Scientist: The target is a DUF2240 family protein from Methanosarcinales: MSEILFTAAMPFKRKGVDSMKENEFIMALSIDLNWFKPATARAFVRTAVEKGILSRETDMLKAQFNIEDVEIPIGFVPGTDSFEEINVFDQIIERIMVNTRDDKQSIIARINQKKNETGNLFTIEVLGILLAREYGIDVDDLIDRSYEELFRK

The starting minibinder is: MSPRRRRKREQALRDLNEKGERSRRRVGLPEEELPPIEPDASDEELVRYFEAVIRGLPPREVIEVNIFVASKLLAVN

Predicted starting complex, target first:
Amino acid sequence: MSEILFTAAMPFKRKGVDSMKENEFIMALSIDLNWFKPATARAFVRTAVEKGILSRETDMLKAQFNIEDVEIPIGFVPGTDSFEEINVFDQIIERIMVNTRDDKQSIIARINQKKNETGNLFTIEVLGILLAREYGIDVDDLIDRSYEELFRK
Amino acid sequence: MSPRRRRKREQALRDLNEKGERSRRRVGLPEEELPPIEPDASDEELVRYFEAVIRGLPPREVIEVNIFVASKLLAVN
């Protein structure tokens, strides 16, 4: 939790504010700090809002913590570029596992078979949703979250 | 390609075109004339056709068209 807190706090601490426009926050992470590519910075914001570290109101982000209480270590840089929102595939798999009692490797193998049968033209998220629908499992809430995987090139 | 597979592919392409037109109408985009495409089209031709179908659609509609096409291709095979 501390790494995500340090990452979220830095743009606010640099400007001495407790709120800023979302685009300014993204630019701070991607351009000013050069920590993330813009797409990764957008994913970070989504995760931080989901975890309650930030709040989003129209185009404004607000810190949900006391910025002055966060002591960012000297030389801090976030670790990997990956964040939990990229696990939409894992969420599709888990929902299938819960509803079918199949093991994870069997479900992944079926998705990979579909990927091979369609000439590798579709993402594993799309094929996972298709598989879930074949089982009659509701995954409508995961469709919107799968969209960004189509356009991350 | 067998005659049965050809007929199924023809239907899938018609269904794709109809799906794209419905999606465009739903979101208020103008009707678009798509190039003709043959059931024996190459994978590259199919990709270009699919990209034309989804051009300008909002995110949710793009995902639904992707799922629809994958489903039709699996049914043909």
């Amino acid at each position: 939790m501390s790494e995500i807190l340090f990452t979220a706090a830095m743009p606010f601490k640099r400007k001495g504010v407790d709120s800023m426009k979302e685009n300014e926050f993204i630019m701070a992470l991607s351009i000013d700090l050069n920590w993330f590519k813009p797409a990764t910075a957008r994913a970070f914001v989504r995760t931080a809002v989901e975890k309650g570290i930030l709040s989003r109101e129209t185009d404004m982000l607000k810190a949900q913590f006391n910025i002055e209480d966060v002591e960012i270590p000297i030389g801090f840089v976030p670790g990997t570029d990956s964040f939990e929102e990229i696990n939409v595939f894992d969420q599709i798999i888990e929902r299938i596992m819960v509803n079918t009692r199949d093991d994870k490797q069997s479900i992944i193998a079926r998705i990979n078979q579909k990927k091979n049968e369609t000439g590798n033209l579709f993402t594993i998220e799309v094929l996972g949703i298709l598989l879930a629908r074949e089982y009659g499992i509701d995954v409508d809430d995961l469709i919107d979250r799968s969209y960004e995987e189509l356009f991350r090139k | 390609m067998s005659p049965r597979r050809r007929r199924k592919r023809e239907q899938a392409l018609r269904d794709l075109n109809e799906k794209g037109e419905r999606s465009r109408r739903r979101v208020g985009l103008p009707e678009e004339e798509l190039p003709p495409i043959e059931p024996d089209a190459s994978d590259e031709e199919l990709v270009r056709y699919f990209e034309a179908v989804i051009r300008g659609l909002p995110p949710r509609e793009v995902i639904e068209v992707n799922i629809f096409v994958a489903s039709k291709l699996l049914a043909v095979n």

Colleague: All structures and outcomes here come from comparing computed models of the complex, not from measurement.

Scientist: In the binder, I63 touches target I143, S146, Y147 and L150, while A70 touches target F122. What do I63M and A70I do together?

Colleague: Predicted affinity is much lower, so the starting design stays as the reference, our running best. The variant cannot be placed reliably. A longer side chain at 63 or a bulkier one at 70 may crowd the interface.

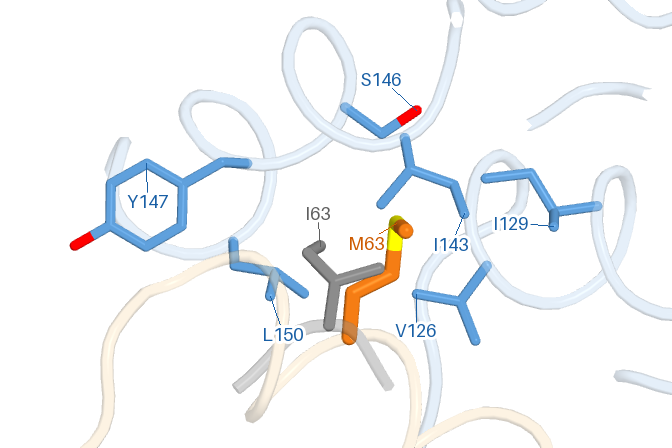
I63M overlaid on the earlier pose near target I143, S146, Y147 and L150, with the old side chain gray, the new orange and target residues blue. In every panel, a dashed line is a polar contact in that particular model; the description keeps to bonds found in a majority of the models.

Scientist: What about I63V with V69A? Binder V69 lies against target F122.

Colleague: The pair is predicted to boost binding greatly and becomes the reference. V63 keeps target I143, S146 and Y147 but gives up L150, and A69 still reaches F122. Smaller nonpolar side chains may let the helix settle better, though neither substitution is isolated.

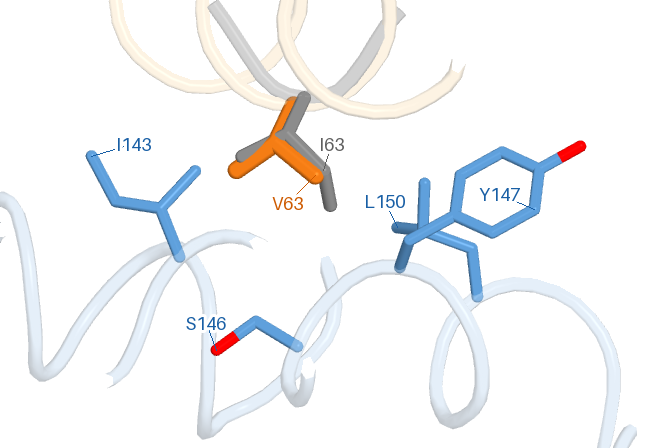
I63V beside target I143, S146, Y147 and L150.

Scientist: Binder D43 now touches target L121, and V62 touches target Y147. How do D43Y and V62Y fare?

Colleague: They sharply diminish predicted binding. Y43 retains L121, but Y62 moves to target F151, and binder V63 loses S146 and Y147. The added rings may displace the helix from that patch.

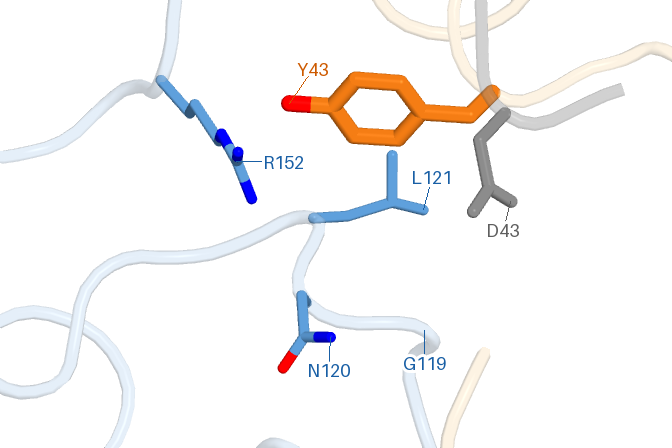
D43Y near target G119, N120, L121 and R152.

Scientist: Take N66Y with S71V, where the old residues meet target V126 and L130, respectively.

Colleague: Predicted affinity is lower. Y66 trades V126 for target F122 and F151, while V71 keeps L130. Among other shifts, binder V63 loses S146 and I67 loses L130, suggesting that accommodating the pair disturbs neighboring packing.

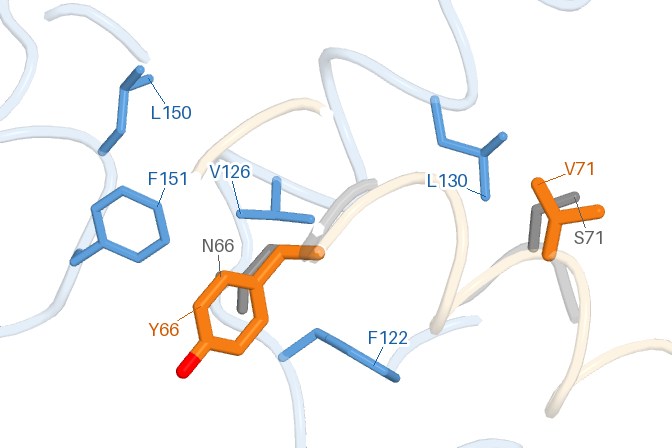
N66Y and S71V with target F122, V126, L130 and F151.

Scientist: Binder I67 rests on target I129 and L130, and L74 on target K114, E117 and T118. What follows from I67L and L74N?

Colleague: Predicted affinity is far lower, with no dependable pose. Asparagine may be too polar to replace leucine's packing, but the altered branching at 67 could also contribute.

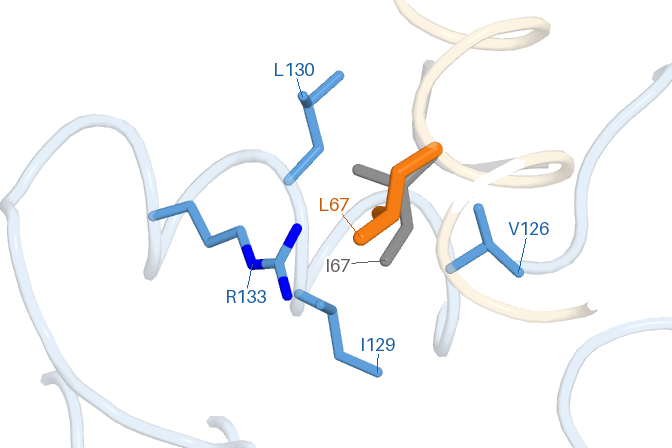
I67L near target V126, I129, L130 and R133.

Scientist: And F50L alone? F50, on the binder's second helix, sits against target F122.

Colleague: Predicted affinity is higher, and L50 joins the reference. Leucine only grazes F122, so added contact does not explain the gain. Removing the ring may relieve crowding around F122, which the binder's third helix also touches.

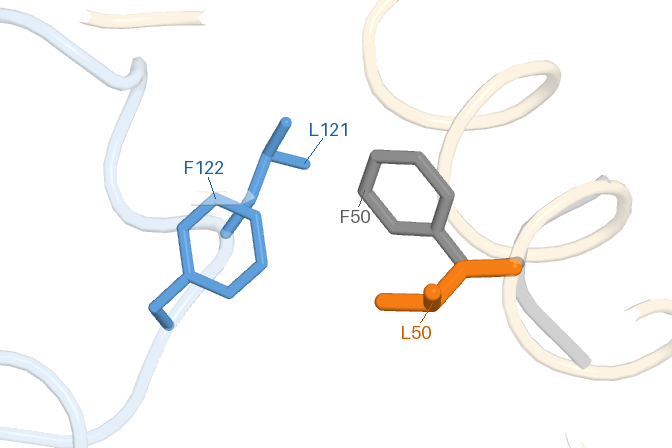
F50L beside target L121 and F122.

Scientist: Binder V63 contacts target I143, S146 and Y147, and I67 contacts I129 and L130. What happens with V63L and I67M?

Colleague: Binding is predicted to diminish greatly. L63 holds only I143, and M67 keeps I129 but exchanges L130 for target R133. Binder R60, V62 and S71 lose contacts too. Both replacements are hydrophobic, so shape is the likely problem.

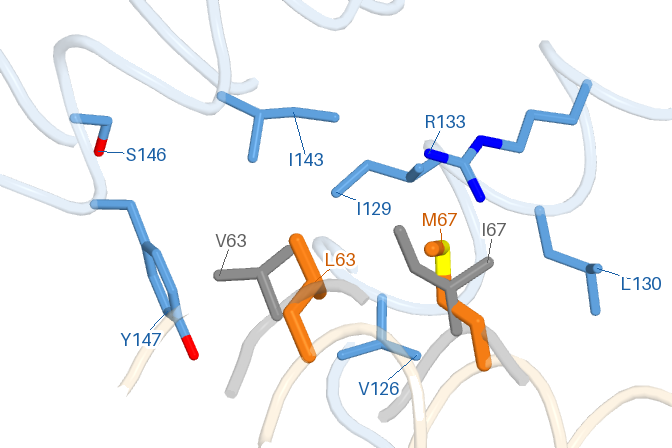
V63L and I67M among target I129, L130, R133, I143 and Y147.

Scientist: How about V62S with L73F? Binder V62 meets target Y147 and L150, and L73 meets target F122.

Colleague: This trial gives much lower predicted affinity, and the binder's placement is too uncertain to read contacts. Serine is polar and phenylalanine needs more room, so either could be responsible.

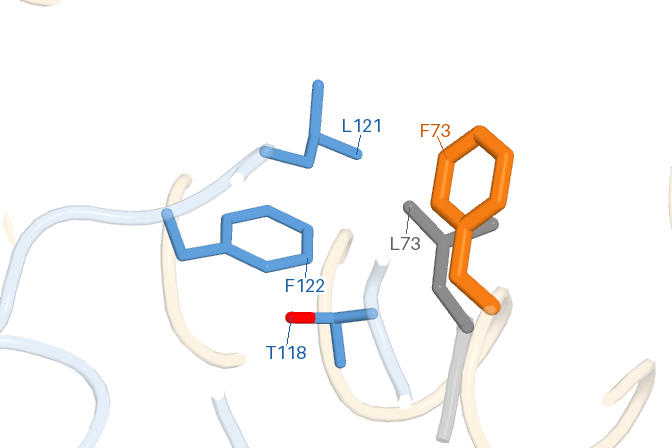
L73F near target T118, L121 and F122.

Scientist: Suppose that same leucine on F122 changes alone, as L73W?

Colleague: Predicted affinity is far lower. Tryptophan reaches target T118 and L121 as well as F122, but binder V63 loses S146, S71 loses L130, and R60 approaches the like-charged target R133. The large ring seems to gain local contact at the expense of the whole helix's fit.

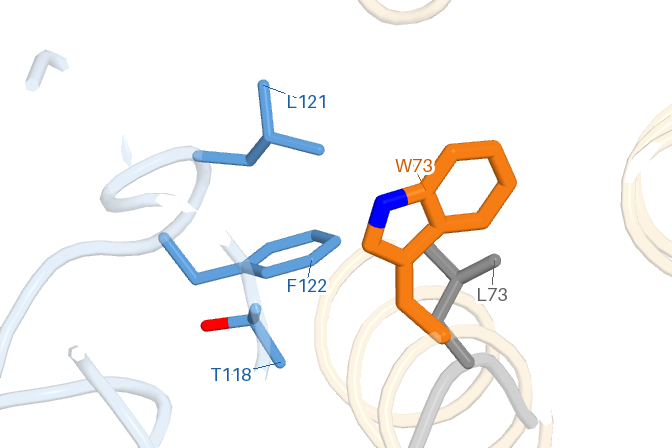
L73W with target T118, L121 and F122.

Scientist: Binder L46 touches target L121, with I67 still on I129 and L130. What do L46I and I67L give?

Colleague: Sharply lower predicted affinity. I46 keeps L121, and L67 even adds target V126, yet binder V63 loses S146 and R60 nears R133. Leucine and isoleucine are isomers, so branching apparently matters at one or both positions.

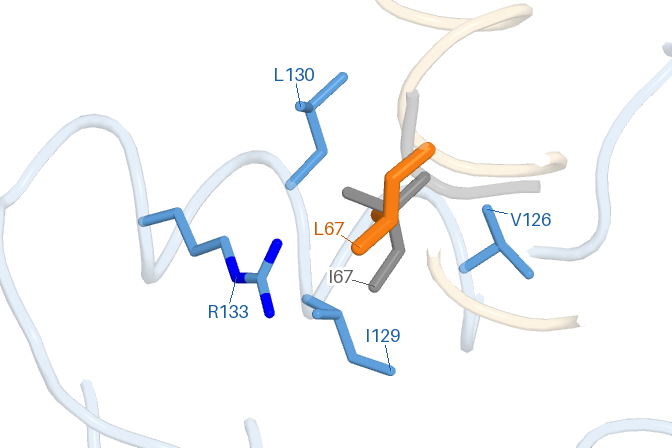
I67L beside target V126, I129, L130 and R133.

Scientist: Consider D43Q and V62A, with binder D43 on target L121 and V62 on Y147 and L150.

Colleague: Together they are predicted to boost binding, and both enter the reference. Q43 keeps L121, and A62 keeps only Y147. Binder I54 now lies against target L150 and F151 and makes a backbone hydrogen bond to Y147. Alanine may make room for the second helix, though removing the charge at 43 could also help.

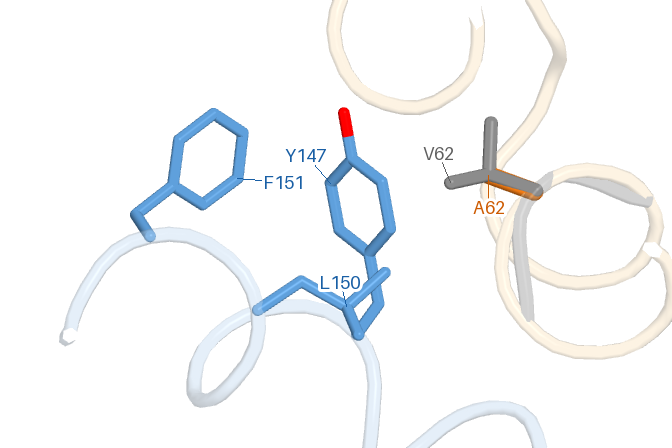
V62A near target Y147, L150 and F151.

Scientist: What of L50I with V63E? Binder L50 adjoins target F122, and V63 sits among I143, S146 and Y147.

Colleague: Predicted affinity is much lower, and no trustworthy arrangement emerges. Burying a carboxylate in that largely nonpolar patch is probably costly, although L50I may share the blame.

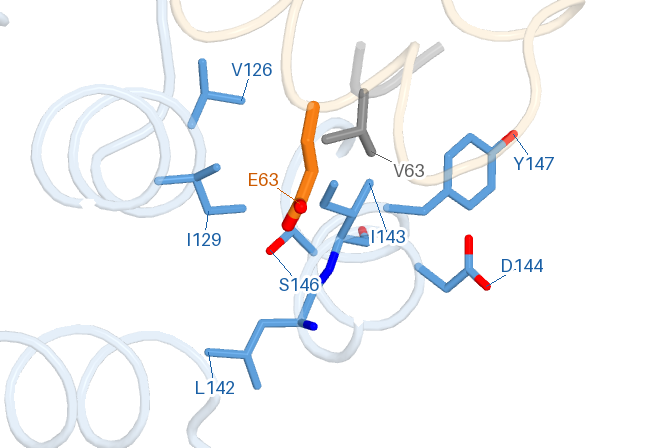
V63E overlaid on the earlier pose near target I143, D144, S146 and Y147.

Scientist: Binder P59 touches target Y147, while N66 touches target F122, V126 and L150. How do P59L and N66I compare?

Colleague: They are predicted to diminish binding severely. L59 retains Y147, but I66 loses L150. Binder I54 loses its hydrogen bond and its L150 contact, while R60 and E64 approach like charges on target R133 and D140. The helices may shift enough to spoil the charge pairing.

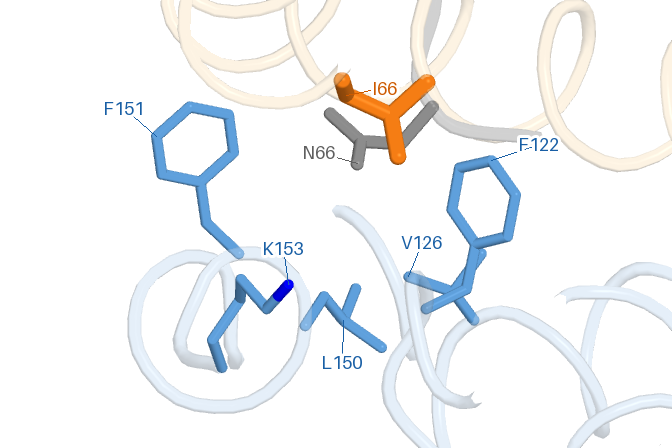
N66I among target F122, V126, L150 and F151.

Scientist: And I54Y with L73F? Binder I54 engages target Y147, L150 and F151, and L73 rests on F122.

Colleague: Predicted affinity comes out lower. Y54 keeps only F151, without the backbone hydrogen bond. F73 adds target L121, while binder Q43 leaves it and hydrogen-bonds to the target N120 backbone. Either ring could be nudging the second helix out of place.

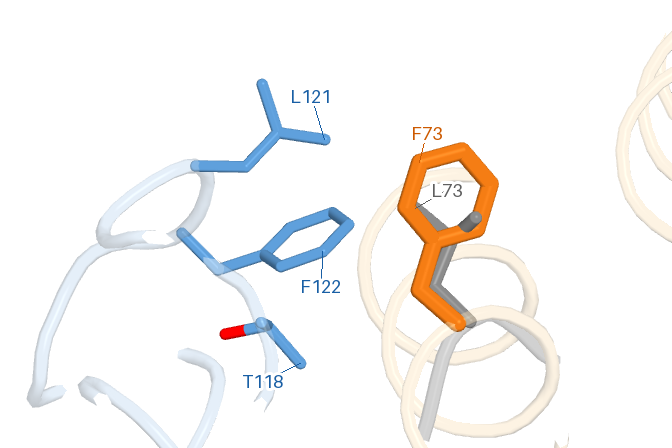
L73F beside target T118, L121 and F122.

Scientist: Binder L57, in a loop, just brushes target Y147, and A70 lies on target F122. What comes of L57F with A70W?

Colleague: Binding is predicted to diminish steeply, and the binder finds no reliable position. Both trials that enlarge residue 70 end this way, suggesting little room beside F122, though each includes a second substitution.

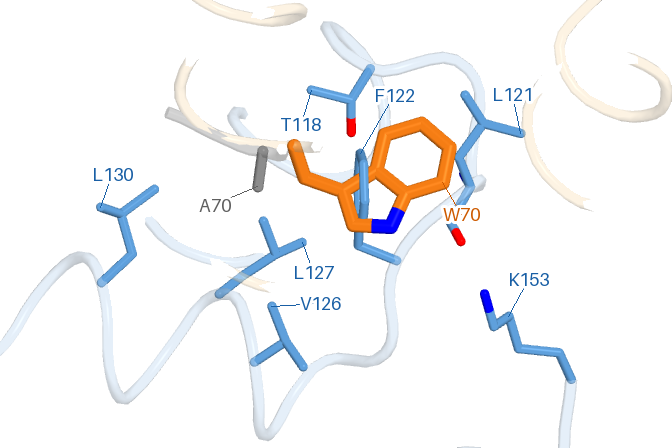
A70W overlaid on the earlier pose near target T118, F122, V126, L127 and L130.

Scientist: With binder N66 on target F122, V126 and L150, and I67 on I129 and L130, what do N66H and I67L do?

Colleague: They diminish predicted binding. H66 retains only V126. L67 adds V126, but binder R60, V63 and S71 lose packing against target D144, S146 and L130, respectively. The original shapes seem to seat the helix better.

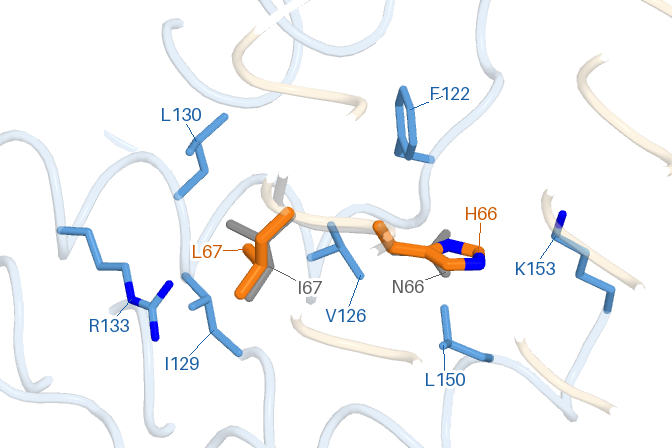
N66H and I67L among target F122, V126, I129, L130 and L150.

Scientist: What about P59M with I67Y? The binder's proline meets target Y147, and its isoleucine I129 and L130.

Colleague: Predicted affinity is far lower, and the pose is too doubtful to interpret. Tyrosine may be too large for the space at 67, or losing proline may alter the start of the third helix.

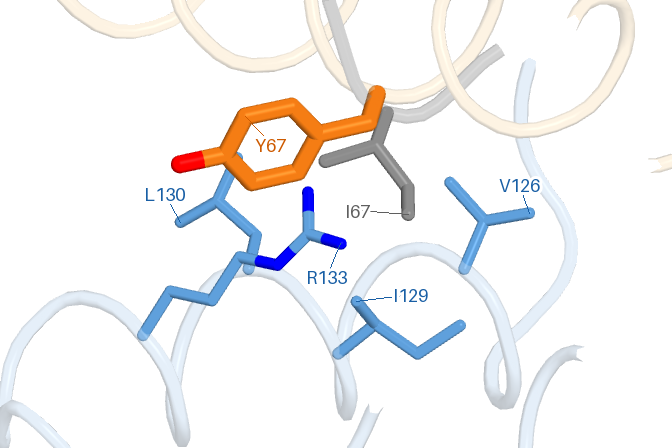
I67Y near target V126, I129, L130 and R133.

Scientist: And V63N alone, replacing the binder valine that contacts target I143, S146 and Y147?

Colleague: It is predicted to diminish binding greatly. The binder sits differently, and N63 touches only target L150. Asparagine is close to valine in size, so its polarity and different branching probably suit this patch poorly.

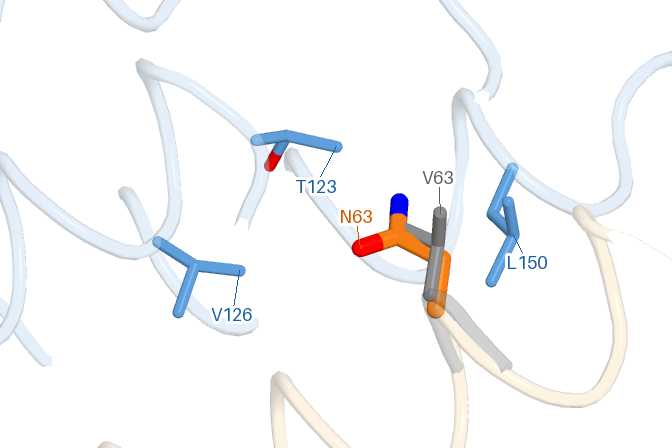
V63N near target T123, V126 and L150, with the old binder overlaid on the new pose.

Scientist: Which design ranks highest overall?

Colleague: The reference carrying D43Q, F50L, V62A, I63V and V69A. Its interface is modelled with confidence, and its predicted affinity is far higher than the starting design's. Its sequence is: MSPRRRRKREQALRDLNEKGERSRRRVGLPEEELPPIEPDASQEELVRYLEAVIRGLPPREAVEVNIFAASKLLAVN

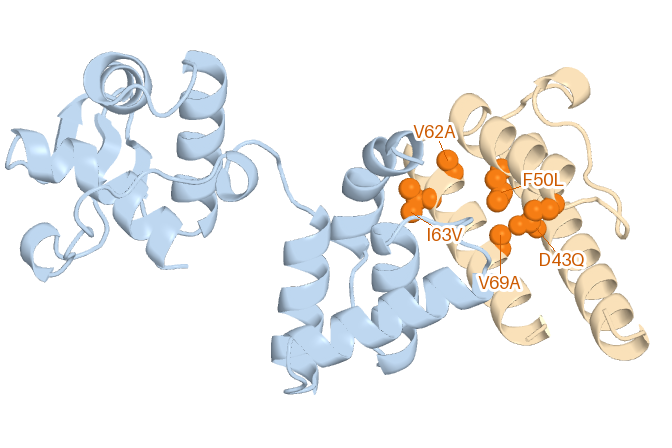
The whole final complex, with the target pale blue, the binder pale orange and side chains that differ from the start as orange spheres.

Scientist: So what does this target want from a binder?

Colleague: The predictions favor a closely seated third helix with compact, mostly nonpolar side chains. Binder V63 fits target I143, S146 and Y147, with P59 and A62 also on Y147. Binder I67 covers target I129 and L130, while N66, A69, A70 and L73 surround target F122, and L74 rests on target K114, E117 and T118. Salt bridges join binder R60 to target D140 and D144, and binder E64 to target R133. From the second helix, Q43 and L46 meet target L121, L50 meets target F122, and I54 reaches target Y147, L150 and F151.

The predictions disfavor asparagine at 63 and tryptophan at 73, each tried alone. Paired substitutions also argue against charge or extra length at 63, bulk at 62 or 70, and replacing N66 or I67. They favor preserving the fit of the whole helix over adding local contacts with larger side chains.